The target is a carboxymuconolactone decarboxylase-like domain-containing protein from an unclassified Oleiphilus.

Target sequence: MSEQNKNLHATEDRKDVIAKLQELSPDFVGMISEFALGKVFDRPVLDDKLKEVVAITALISLGTERLLGHLESALADGFSKDELAEIIMLASIYLGFPRAIDAMLMLHEVASVQSNTAGLQGEK

Starting minibinder sequence: SRKEEIRRALREAVRKGKFLRVERFFYLVHGNAYREDIREYRILVKNEENLSEEQRERLEEIEEELVDIIEEMLEAAEEYRRRRGR

A model of the two together, with the target as the first chain:
């Protein structure tokens, strides 16, 4: 019996996602790996921060909670909260306030978790 | 082994501040399913010299799961390349 409350965010067996995609099309995961990761994400012209600005902006426009992970990772990997807020404000000009407000609220949430996690892990 | 190579690469990626690429893969394929595990993994690895026994066990548990998923993806990519006739 699971005592891992953290697994409540996983609605499916995590190992089954790739298998399910392979059953539908044996090439789909390979296309993701080869094209998205190998040929696009790994291109050297843009640095990782600029690549993440593109991803964040696209995810804001989609209005998806997938943005949460990207904002959280961005904070952990070199963005400041102020930088992310500026990106969202700039994006609002093109995407409108409802999407931008949702994104700001997600930023507030992940910034709060990061602060609480640092305190809870007992960092020295 | 391949799993040990992946494990070593994951830890090095966190230590070097190059973990974002790994995170993008997980978010692309799995959405938010691993978000909290990934956050926890980053924190535990960055503090690896100061972990309690429970925290080290948790680190290894998360790491094994991430490694398994990455290996599964790599196997799918290899099969895809074979189908293309390369």

All structures and effects on binding described here are computational predictions, and none has been measured.

## Variant 1: K18E

Against the starting design, the first reference, K18E is computed to be neutral. This binder loop lysine has no stable contact with the target, and glutamate only grazes target D77, which probably explains why reversing the charge matters little. The change is not kept.

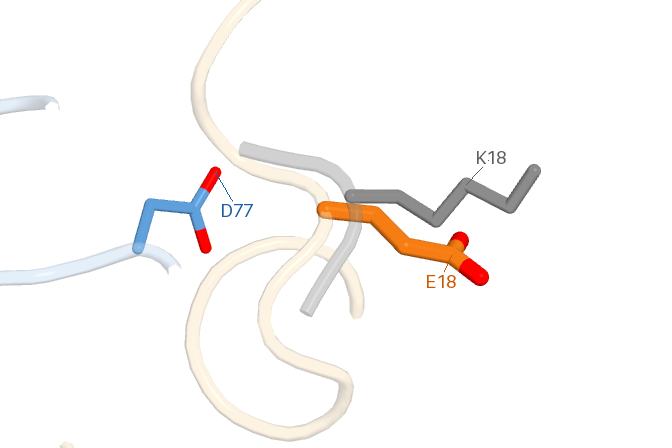
K18E beside target D77, with the old side chain in gray, the new one in orange and target residues in blue. The close-ups each come from a single predicted structure, whose polar contacts are dashed; the description keeps to bonds found in a majority of the models.

## Variant 2: F19L/Y34F/R35E

Together, F19L/Y34F/R35E are computed to be unfavorable and are discarded. Binder R35 lies against target L68, G69 and E72, forming a salt bridge with the last. Glutamate loses these contacts and places one negative charge near another. That repulsion is a plausible cause, though it is not tested alone. Meanwhile, binder L19 gains a backbone hydrogen bond to target D77, and binder F34 rests on target K15.

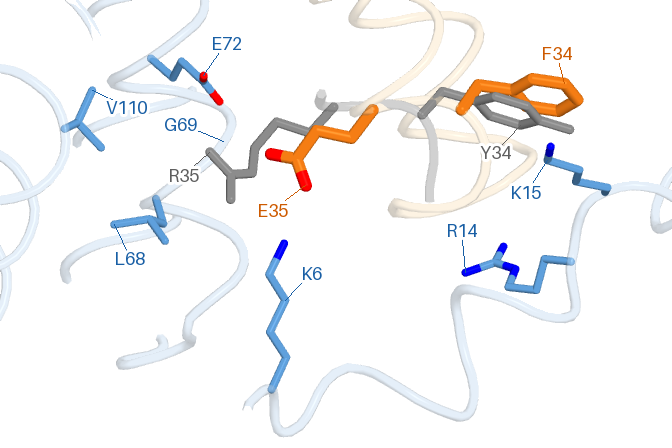
R35E and Y34F, with target residues including R14, K15, L68, G69 and E72.

## Variant 3: L20S

L20S makes no appreciable computed difference and is not retained. Leucine, in the binder's second helix, packs against target D48 and E52. Serine instead hydrogen-bonds to target D77 through both side chain and backbone, so polar bonding may offset the lost packing.

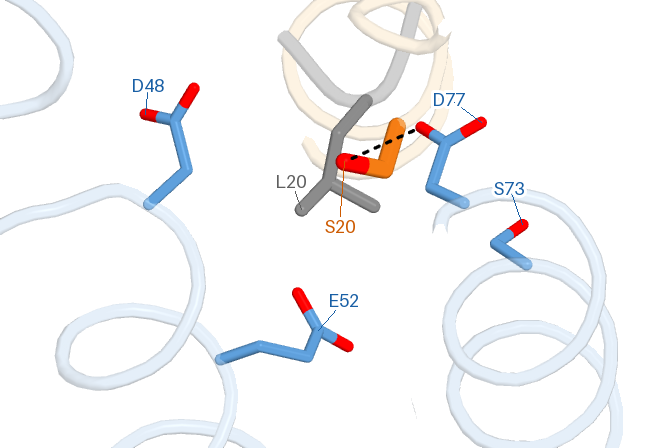
L20S with target D48, E52, S73 and D77.

## Variant 4: H30F

The single change H30F is computed to be favorable and becomes the reference. At the end of the binder's second helix, histidine contacts only target I18, whereas phenylalanine covers both V17 and I18. A larger, nonpolar ring probably suits these aliphatic side chains better. Backbone hydrogen bonds also appear from binder A33 to target R14 and from binder M73 to target S33.

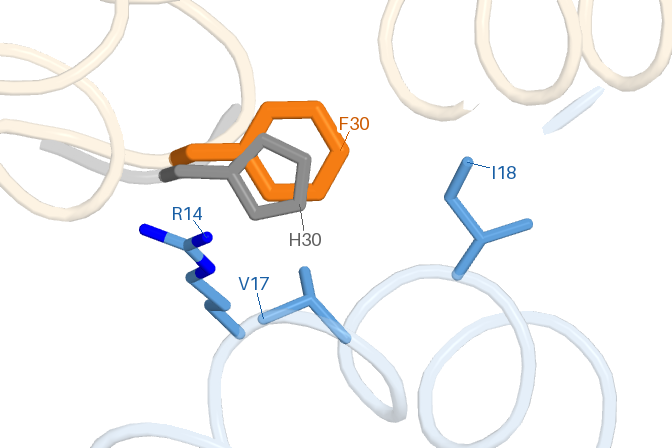
H30F with target R14, V17 and I18.

## Variant 5: F19I/R21K/F25I

For F19I/R21K/F25I the computed effect is neutral, and the reference stands. Each replacement in the binder's second helix preserves its predecessor's role: I19 brushes target D77, K21 keeps the salt bridge to target D42, and I25 still lies against target L37.

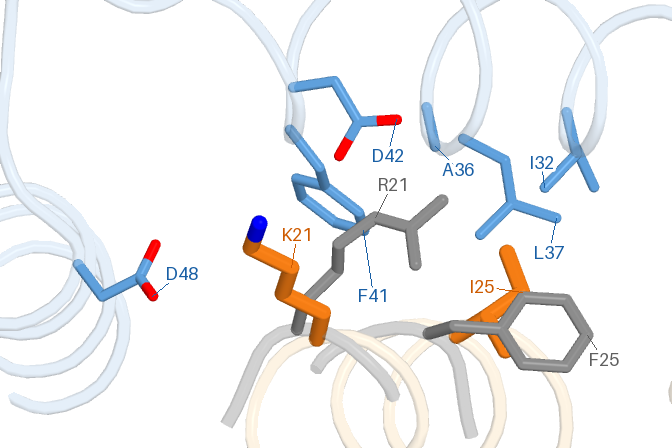
R21K and F25I, with target residues including L37, F41 and D42.

## Variant 6: F25I

Alone, F25I is also computed to be neutral and is not adopted. Isoleucine maintains the contact with target L37, although binder M73 loses touch with target I32. An aliphatic side chain appears to serve here as well as a ring.

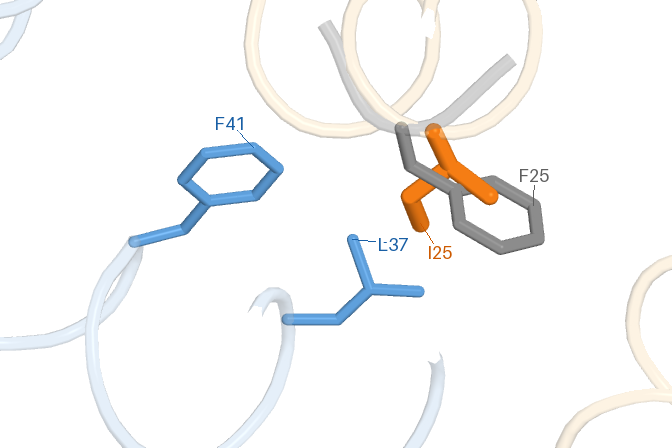
F25I with target L37 and F41.

## Variant 7: G17L/R21Q/M73L

G17L/R21Q/M73L leaves predicted binding about level, so the reference is unchanged. Binder L17 only skims the target, and Q21 trades the salt bridge with target D42 for packing against F41. In the fourth helix, L73 retains target I18 but loses methionine's packing on V29, I32 and S33. Binder F25 gains contact with target I32, S33 and F41, perhaps compensating.

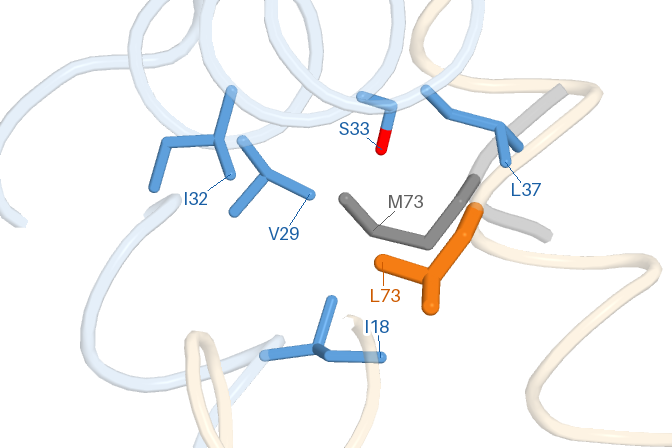
M73L with target I18, V29, I32, S33 and L37.

## Variant 8: R21E/R24V/R39H

The combination R21E/R24V/R39H is computed to be strongly unfavorable and is dropped. In the reference, binder R21 pairs with target D42, R24 with target D48 and E52, and R39 with target E72. The variant cannot be placed reliably on the target, so its contacts are unknown. Removing these positive charges from an acidic surface is a likely cause, but their individual shares cannot be separated.

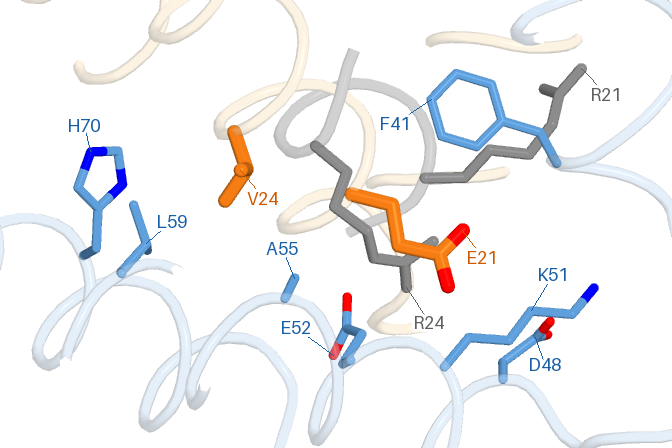
R24V and R21E, with target residues including F41, D48, K51, E52 and H70.

## Variant 9: A9S

A9S is computed to have essentially no effect and is set aside. Neither alanine nor serine at this position in the binder's first helix makes a lasting contact with the target.

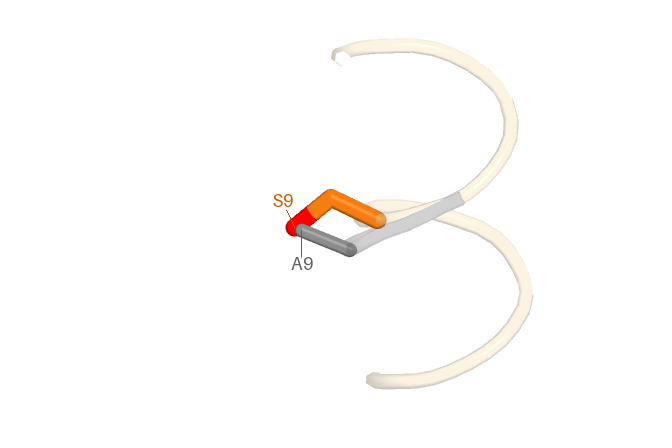
A9S, with no target residue near enough to be drawn.

## Variant 10: L20G/Y34L/E65N

The computed effect of L20G/Y34L/E65N is unfavorable, and the reference stays. Binder L20 now lies against target E52, S73 and D77, and glycine leaves only a backbone hydrogen bond to D77. Target R14 loses the packing of binder Y34 and the salt bridge from binder E65, along with bonds from binder A33 and D37. Either the lost bulk or the weakened network around R14 could be responsible, and glycine may also destabilize the helix.

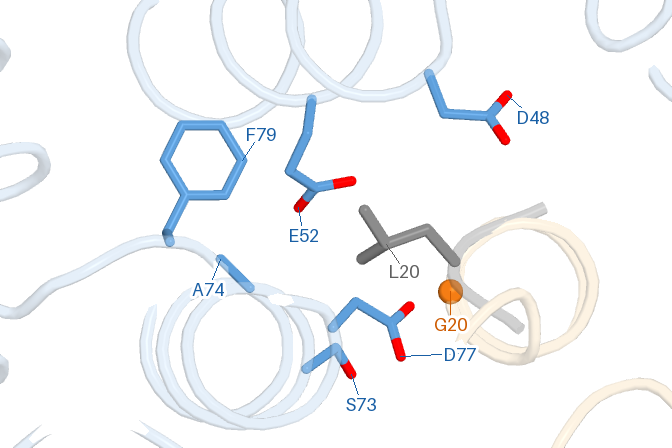
L20G with target residues including E52, S73, A74 and D77.

## Variant 11: I43F

With I43F, the computed outcome is neutral, and isoleucine is retained. This residue in the binder's third helix barely reaches target L120, while phenylalanine rests against Q121. Contact with the target's C-terminal end seems to add little.

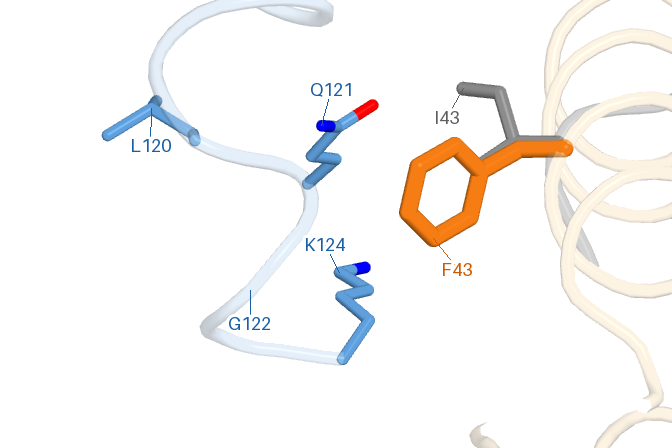
I43F with target L120, Q121, G122 and K124.

## Variant 12: E57R

Predicted binding is about the same with E57R, which is not carried forward. Neither side chain at this position in the binder's fourth helix engages the target consistently, so the charge reversal has no evident partner.

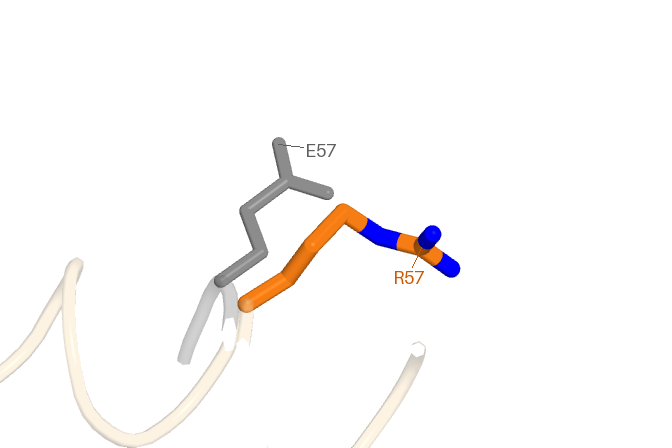
E57R, with no target residue within drawing range.

## Variant 13: L20F/Y27D/R39M

L20F/Y27D/R39M is computed to be unfavorable and is not kept. Binder Y27 packs against target G69 and H70 and hydrogen-bonds to S73 and the G69 backbone. Aspartate keeps only the H70 contact and a backbone bond to target R66. Binder M39 still touches target E72 but cannot form a salt bridge. Binder F20 shifts toward target D48, which loses its bonds to binder R24. Any of these losses could contribute.

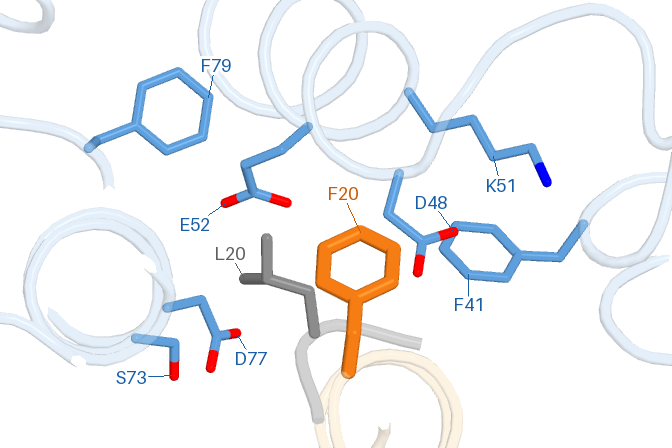
L20F with target residues including D48, E52, S73 and D77.

## Variant 14: F19I/E23A/Y80R

As a group, F19I/E23A/Y80R is computed to be strongly favorable and becomes the reference. Binder E23 hydrogen-bonds to target S73 but sits near the like charge of target D77. Alanine gives up the bond and removes the repulsion. Binder I19 now packs against target S73 and D77, and the backbones of binder I19 and L20 both bond to D77. In the fourth helix, R80 keeps tyrosine's packing on target G30 and M31 and adds a salt bridge to E34.

Better charge matching at both sites is a reasonable inference, although no change is isolated. F19I makes no such contacts in variant 5, so its fit may depend on the accompanying changes.

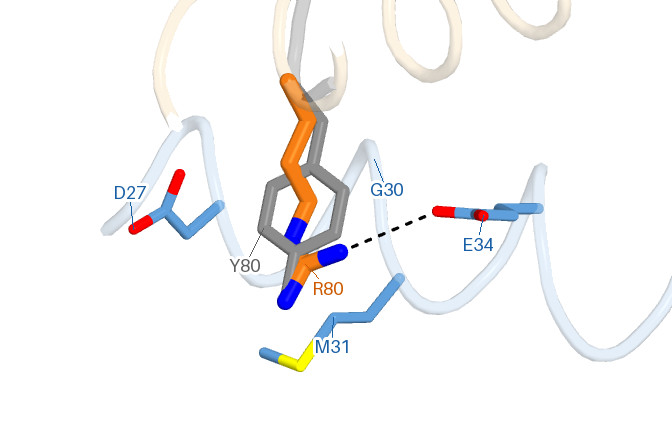
Y80R with target D27, G30, M31 and E34.

## Variant 15: L28I/Y34D/R80Y

A strongly unfavorable effect is computed for L28I/Y34D/R80Y, and the reference holds. Restoring binder Y80 recovers packing on target D27 but removes the salt bridge to E34. Binder D34 forms a salt bridge with target R14 in place of tyrosine's hydrogen bond, while binder A33 loses its backbone bond to R14. Binder I28 keeps its backbone bond to target R66 and adds contact with F41. The result is consistent with a role for R80 but does not establish one, and the contacts do not readily explain its size.

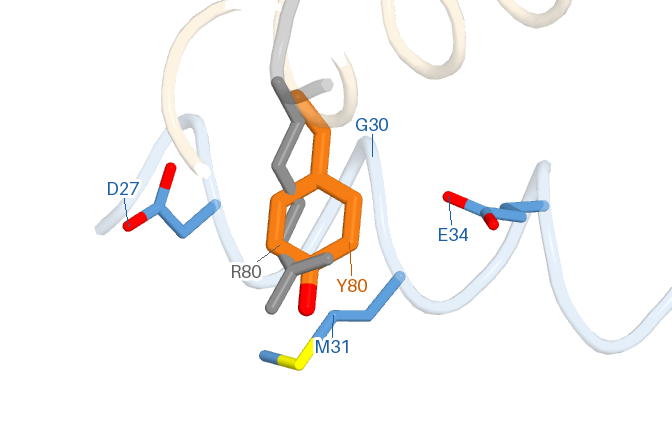
R80Y with target D27, G30, M31 and E34.

## Variant 16: R83Q

R83Q is computed to be neutral and is not adopted. Near the binder's C-terminus, glutamine loses arginine's salt bridge to target D27. Binder R80 takes up D27 and binder R84 switches from D27 to target E34, suggesting that neighboring arginines can cover for one another.

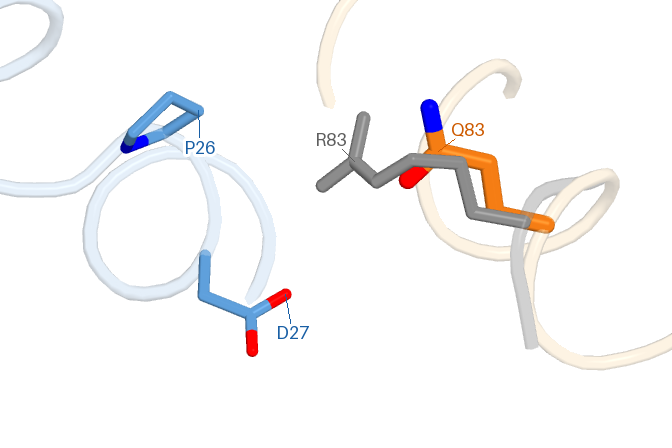
R83Q with target P26 and D27.

## Variant 17: G31E

The loop change G31E has no clear computed effect and is not kept. Glycine scarcely reaches target R66, while glutamate lies against target R14 and R66 without forming a salt bridge. Binder F30, A33 and Y34 lose contacts with R14, so contacts appear to be exchanged rather than added.

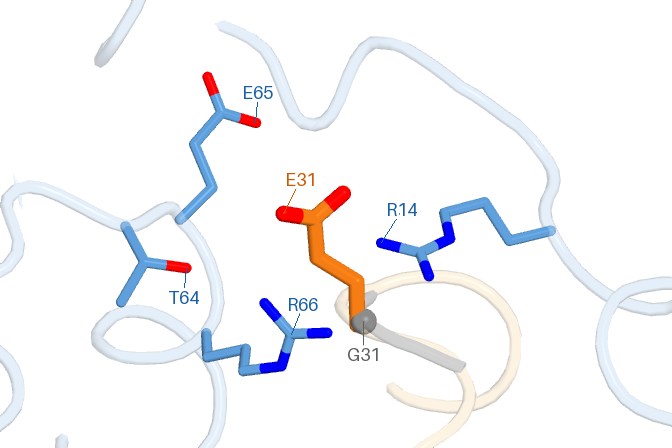
G31E with target R14, T64, E65 and R66.

## What the predictions favor

The best design is variant 14, which carries F19I/E23A/H30F/Y80R and is computed to be strongly favorable relative to the start.

Final sequence: SRKEEIRRALREAVRKGKILRVARFFYLVFGNAYREDIREYRILVKNEENLSEEQRERLEEIEEELVDIIEEMLEAAEERRRRRGR

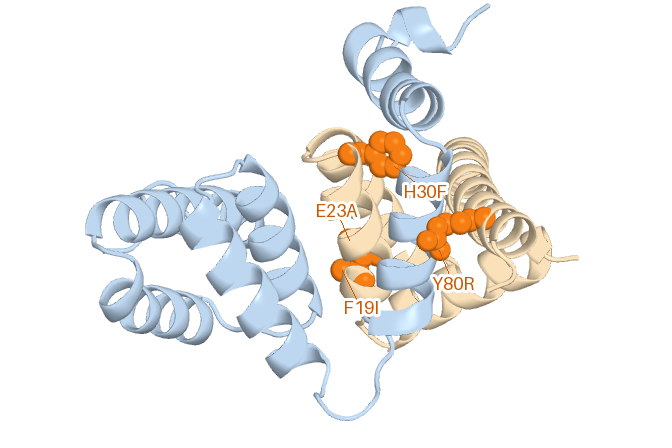
The final complex, with the target in pale blue, the binder in pale orange and side chains that differ from the start as orange spheres.

The predictions favor a binder that combines nonpolar packing with positive charge facing the target's acidic residues. The clearest evidence is for phenylalanine over histidine at binder position 30, against target V17 and I18. Binder positions 25 and 73 supply further nonpolar contact and tolerate the aliphatic replacements tried.

Support for the other preferences comes from combined changes. These favor arginine at binder position 24 near target D42 and D48, at 35 and 39 against target E72, and at 80 against target E34. They also favor binder Y27 against target G69, H70 and S73, and binder Y34 and E65 around target R14. Beside target S73 and D77, the preferred arrangement is binder I19 with a small, uncharged residue at 23.

The predictions argue against acidic side chains facing target E72 or D77, stripping several interface arginines at once, and disturbing the network around target R14. The single changes tried at binder positions 9, 18, 31, 43, 57 and 83 offer no clear computed gain.